Side-chain preferences of a minibinder against a Flavobacteriaceae flavin mononucleotide-binding protein

A surface that mixes nonpolar side chains with charged ones poses a problem of balance: a binder must cover the hydrocarbon without leaving nearby charges stripped of water and unpaired. The site considered here, on a flavin mononucleotide-binding protein from Flavobacteriaceae, is such a surface, with aliphatic and aromatic residues set among lysines and an arginine, beside an acidic loop.

The target sequence is: METMTSTDSTQILAENYIGRLGYFSRERVEIIPITYYFDPEHNSVLSYSGQGNKIEAMRKNPLVSFQVDEITNLEKWKSVLIYGRFEELTGIDAKHMLRIFSQGVKKVIKNKEHSYPDFIQNFSSKEESSDTPIVFRINIDELAGRERV

The starting binder, 93 residues long, is: SKDSKEFINLLKDYAKGKDPKEVAKKLRDVFDREGLTDNPDVKKMADNFIKKVENGKPLKKFANILILIIIFYFIDDDDPDFDFDAILDLILQ

Computed backbone of the complex, before any changes:
């Protein structure tokens, strides 16, 4: 198992669109998959969510972890862990970032895949009674990449 | 693309109070042409979206489904006629 450079770790973030968000919810650590876009301009991970317990929990404690991997098999994989902070976006910032997210994710998926995958249903969080999407970013405090090749 | 423009116009019509059942019927035709009914899991999402439109639900109540459909089926990198900002205004306020 080898430590990745910062450049290689960032490349893994940029080339993927599904990651795992870890957050505190009361007395429990929750981990969920999210669709994301890495925004290099702001050194952050962009996403959106419906209203619900996840968002309420991150509003109360913004410390989060975020993980992305590329796993071929037990002997060949890359994994990047991010230590970051949840930041909810509102108003014009939310509109701007949701546009960047939407256009960016499509380009990343187009580069990695030929068809629009069924994962849309499997990886998007469908929280109940969403009135307006919550647009947010994870501000990256620190990242660490590990690999086996 | 013609279908992207039609999709946006149907959503604008819906937001203005056009008959939900008529809009839902036209949206079904657009989704069939764009291939959303080809994969069973995508079809389930598309049918759910159509049902919410048919029942007259405000777009912001199911914006997460709408955003996914737009991202994967309607954003065109080179389409200057895609009025993405109009859709974002309808769902973000």

All structures and outcomes described here are computed, so each verdict reflects a predicted interface and no measured affinity. Each mutant is compared with the parent sequence, meaning the best design up to that point, and its substitutions carry forward only if it becomes the new parent. Target residues are identified as such, and all others belong to the binder.

At the outset, the binder's fourth helix places I67 against target Y48 and L98, I71 against target S102 and K106, and F72 among target I109, Y116, F119 and I120. The fifth helix covers target K95, L98 and R99, while D41, in the third, lies near the like charge of target D118.

The first mutant, L92Y, is expected to make little difference. In the fifth helix, tyrosine keeps leucine's contacts with target K95 and L98, reaches target T132, and hydrogen bonds to the backbone of target P133 instead of resting against it. The ring seems to fit without advantage.

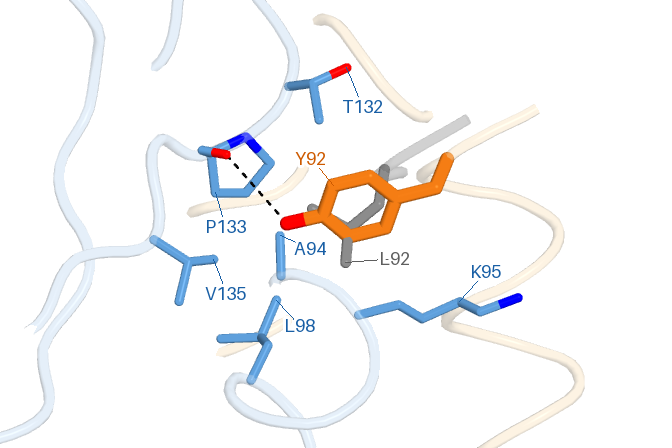
L92Y is shown with the old side chain in gray, the new one in orange, and target residues, including K95, L98, T132 and P133, in blue. The close-ups each come from a single predicted structure, whose polar contacts are dashed; the text follows the consensus of the predictions, so the two can differ.

Y73V, in the fourth helix, is expected to help and enters the parent sequence. Tyrosine only grazes target I120 and valine makes no lasting contact, so the benefit is probably indirect: D41 now meets target I120, and F72 reaches target F123.

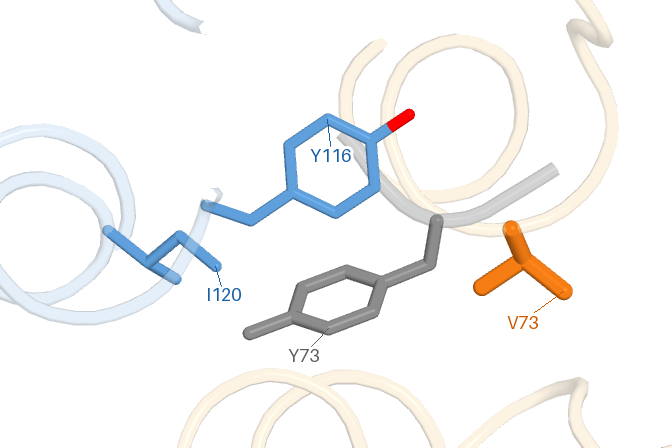
Y73V is shown with target Y116 and I120.

The loop substitution L36M is predicted to be neutral and is set aside. Neither side chain engages the target. Elsewhere, binder N48 and I65 gain contact with target E127, while F72 leaves target F123.

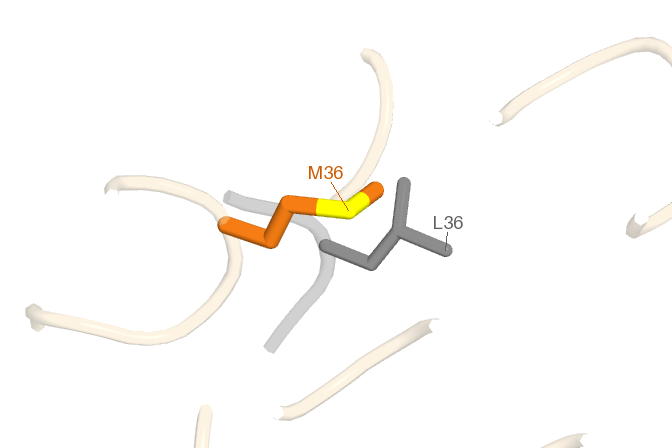
L36M is shown with no target residue near enough to draw.

Together, N64R/F72L/I75Y are expected to hurt. Arginine lies against target Y48 and F123 but loses asparagine's hydrogen bond to the former, leucine gives up target I109 and F123, and tyrosine settles on target Q103 and K106. The whole binder shifts, and no single substitution can be blamed.

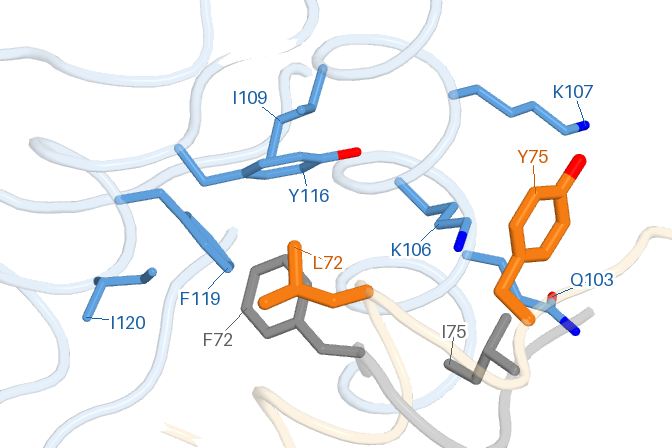
F72L and I75Y are shown with target Q103, K106, Y116, F119 and I120.

N39M leaves the prediction about where it was. This loop position trades glancing contact with target P117 and I120 for packing against target Y116, an added contact that brings no evident gain.

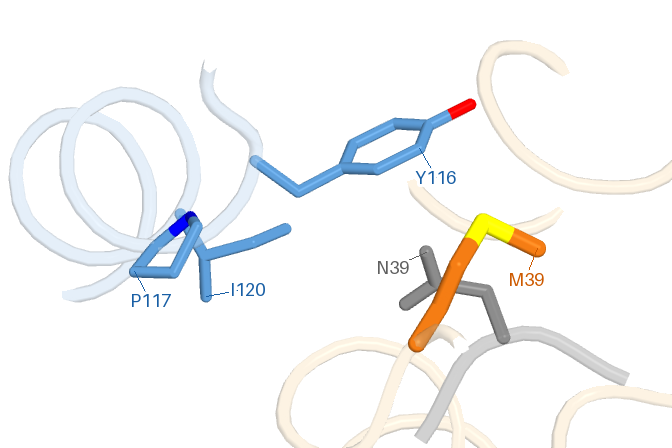
N39M is shown beside target Y116, P117 and I120.

The mutant D41E/I75Y is expected to hurt. Glutamate retains the negative charge and loosens the contact with target I120, while tyrosine lies against target K110 and Y116, with a backbone hydrogen bond to that lysine. I75Y has now appeared in two unfavorable mutants, though never alone.

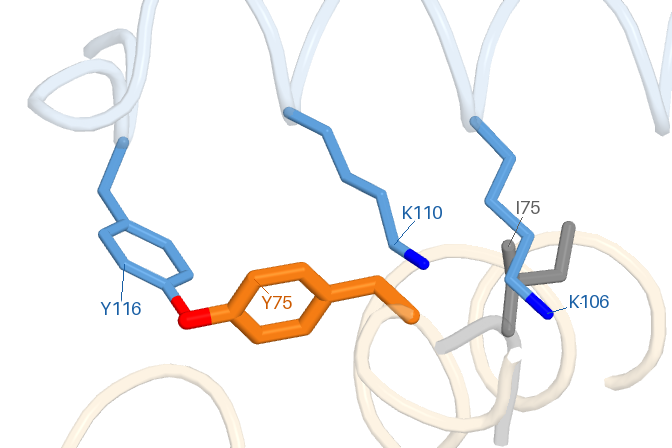
I75Y is shown with target K106, K110 and Y116, the old binder superimposed on the new pose.

No appreciable change is expected from D85N. Asparagine rests against target K95 just as aspartate does, suggesting that this parent depends little on the charge at this fifth-helix position.

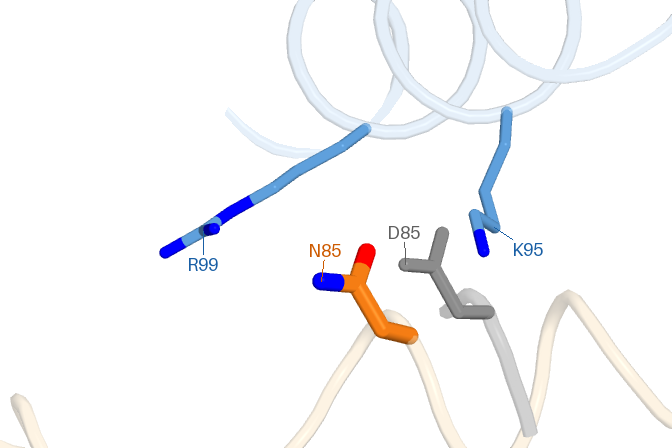
D85N is shown with target K95 and R99.

I67F/P80S is expected to hurt severely, and the binder can no longer be placed reliably. In the parent, I67 fits against target Y48 and L98, whereas the loop residue P80 has no persistent contact. Crowding by the phenyl ring is plausible, although losing proline could also loosen the loop.

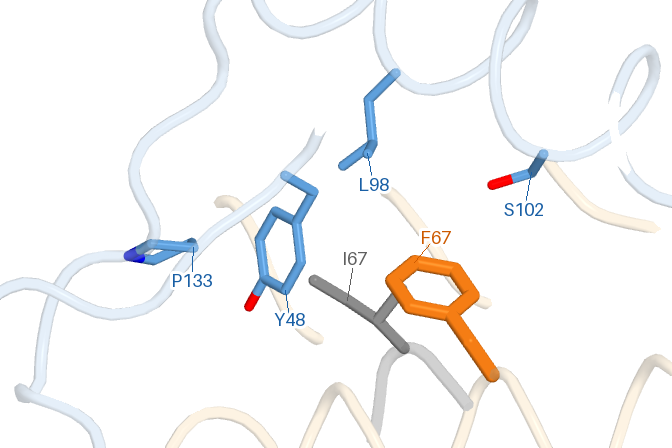
I67F is shown with target Y48, L98, S102 and P133.

The single substitution I71W is expected to hurt. Isoleucine only brushes target F101, S102 and K106 in this parent, while tryptophan presses against these and target V105, F119 and F123, and hydrogen bonds to the serine. These gains do not explain the result, but F72 loses target F123 and D41 loses target I120, so the indole may disturb the surrounding fit.

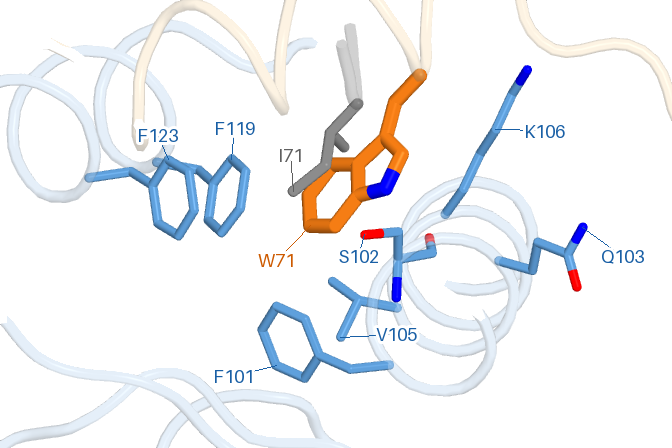
I71W is shown among target F101, S102, V105, K106, F119 and F123.

F72V is expected to help, and it is carried forward. Valine keeps target Y116 and F119, relinquishes target I109, I120 and F123, and gains a backbone hydrogen bond to target K106. Meanwhile I67 reaches target F123, and L68 and I71 reach target F119, suggesting that the smaller residue lets the fourth helix seat more evenly.

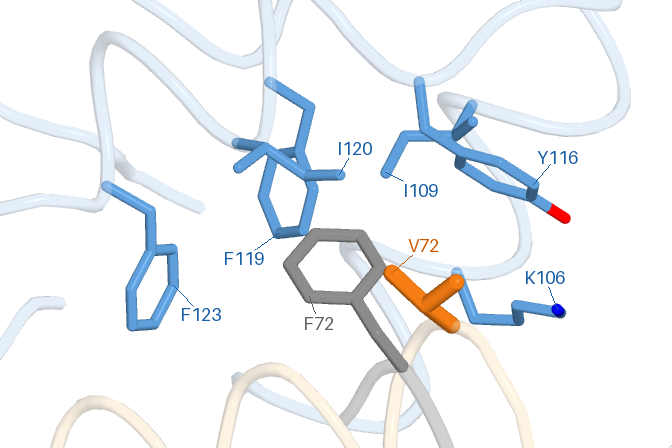
F72V is shown with target K106, I109, Y116, F119, I120 and F123.

The pair I67Y/I71Y is expected to hurt greatly, leaving no dependable model of the complex. In the parent, I67 contacts target Y48, L98 and F123, and I71 contacts target S102, V105, K106 and F119. Phenolic rings are probably too bulky here, in keeping with the earlier aromatic substitutions at these positions.

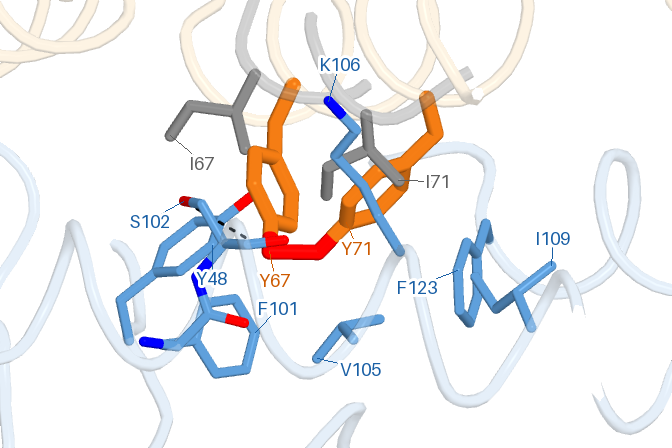
I67Y and I71Y are shown with target Y48, S102, V105, K106 and F123.

D41L/L92N is expected to hurt badly, and the binding arrangement again becomes uncertain. Beforehand, D41 touches target P117 and L92 covers target K95 and L98. Since tyrosine is tolerated at position 92, a short amide may offer too little nonpolar surface, but its effect cannot be separated from that of D41L.

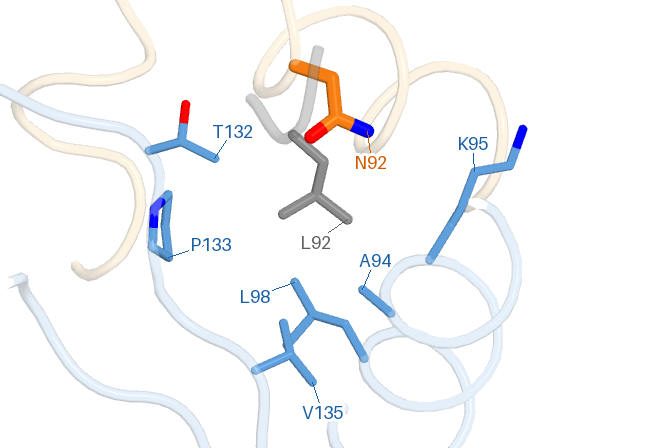
L92N is shown with target K95, L98 and P133, the mutant superimposed on the earlier design's pose.

In the loop after the fourth helix, I75L/D77N is expected to help, and both substitutions join the parent sequence. Leucine contacts target S102, Q103 and K106, as isoleucine does. Asparagine forfeits a salt bridge to target K110, but the neighboring D76 forms one with target K106, which suggests a rearranged loop.

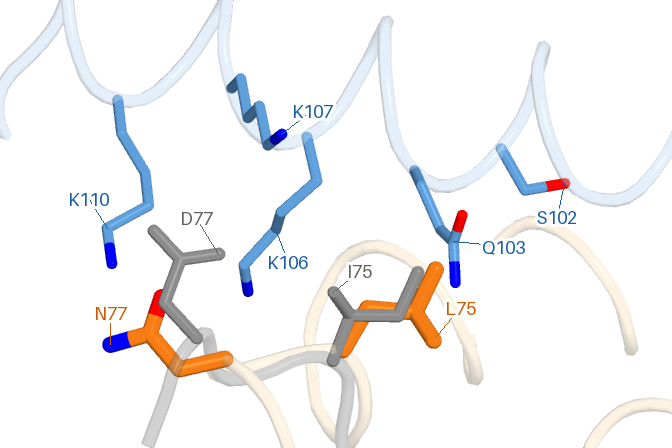
I75L and D77N are shown with target S102, Q103, K106 and K110.

The mutant L36M/D41I/V73F is expected to help and becomes the parent. Where aspartate touches only target P117, isoleucine also covers target I120 and Q121. M36 stays clear of the target, F73 skims target K106 as valine does, and F74 gains a backbone hydrogen bond to that lysine. Replacing a charge with hydrocarbon at position 41 is a plausible cause, though it is not isolated.

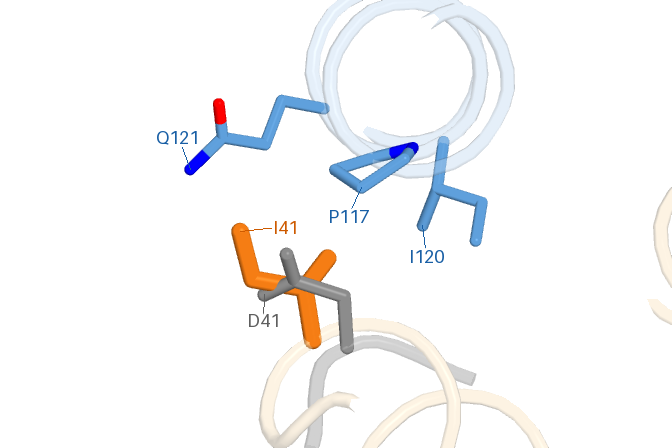
D41I is shown with target P117, I120 and Q121.

I41Q/F62S/N77I is expected to hurt substantially. Glutamine retains only target Q121, serine loses a faint contact with target S129, and I77 meets target Q103. The salt bridges from D76 to target K106 and K110 also vanish, so lost packing and lost charge pairing may both contribute.

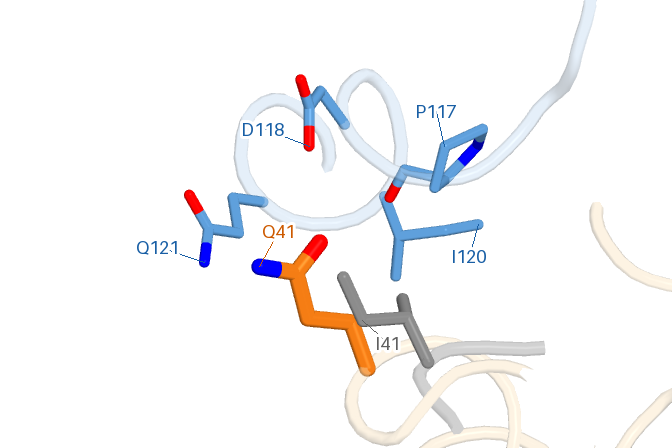
I41Q is shown with target P117, D118, I120 and Q121.

On its own, L68Q is expected to hurt. Leucine projects from the fourth helix onto target F119, I120 and F123, and glutamine keeps only the last of these. An amide presumably suits this nonpolar patch poorly, and the D76 salt bridges are lost as well.

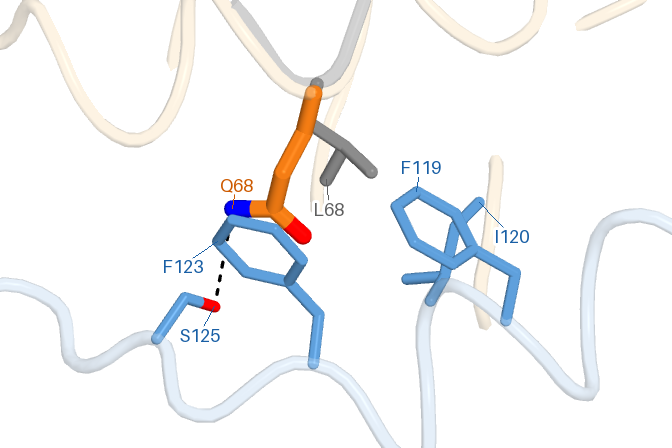
L68Q is shown with target F119, I120 and F123.

The combination F74V/F84I/D85N is expected to hurt markedly. Position 74 keeps its backbone hydrogen bond to target K106, position 84 exchanges target S102 for Q103, and the salt bridge from position 85 to target R99 becomes a hydrogen bond. I71 and V72 lose their backbone bonds to target K106. The neutrality of D85N in an earlier parent points tentatively to the loss of one or both phenylalanines.

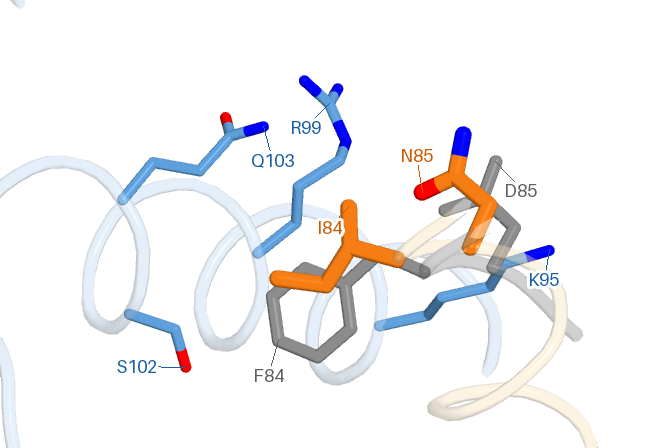
F84I and D85N are shown with target K95, R99, S102 and Q103.

The reversion L75I is expected to hurt. Both isomers contact target S102, Q103 and K106, and isoleucine adds a backbone hydrogen bond to that lysine, but the F74 backbone bond and the D76 salt bridges disappear. Branching close to the backbone may alter the loop's shape.

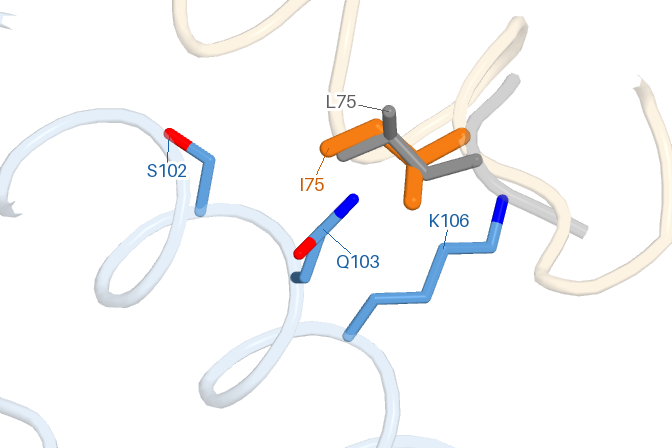
L75I is shown with target S102, Q103 and K106.

The best design overall therefore carries L36M/D41I/F72V/Y73F/I75L/D77N. Its interface is modelled with confidence and is predicted to be far better than that of the start.

Its sequence is: SKDSKEFINLLKDYAKGKDPKEVAKKLRDVFDREGMTDNPIVKKMADNFIKKVENGKPLKKFANILILIIIVFFLDNDDPDFDFDAILDLILQ

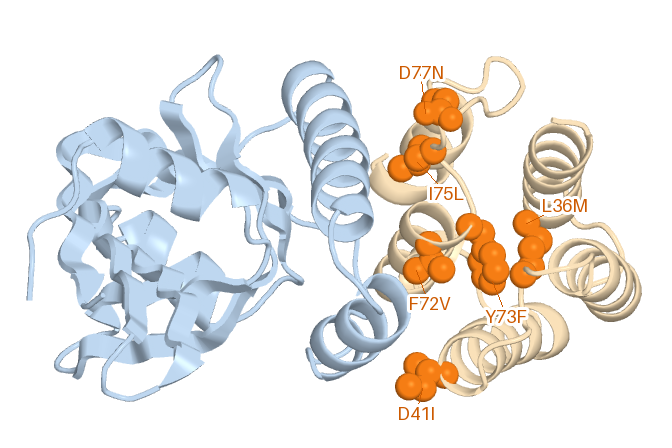
The final complex is shown with the target in pale blue, the binder in pale orange, and side chains that differ from the start as orange spheres.

Against this target, the predictions favor a fourth helix lined with modestly sized aliphatic residues: I67 against target Y48 and L98, L68 against target F119, I120 and F123, I71 against target S102, V105 and K106, and V72 against target Y116, F119 and I120. Single substitutions support leucine over glutamine at 68, isoleucine over tryptophan at 71, and valine over phenylalanine at 72. In the following loop, leucine is preferred to isoleucine at 75, with D76 paired to target K106 and K110.

On the less direct evidence of combined substitutions, the predictions also favor isoleucine at 41, phenylalanines at 74 and 84, and a large, mostly nonpolar residue at 92. The favored design retains L88 against target L98, with D85 and D89 paired to target R99 and K95, respectively. The changes to avoid appear to be aromatic bulk at 67 and 71, tyrosine at 75, and polar replacements at 41 and 68 or a short amide at 92. Added contacts alone are a poor guide, since a smaller side chain can be favored when its neighbors fit better as a result.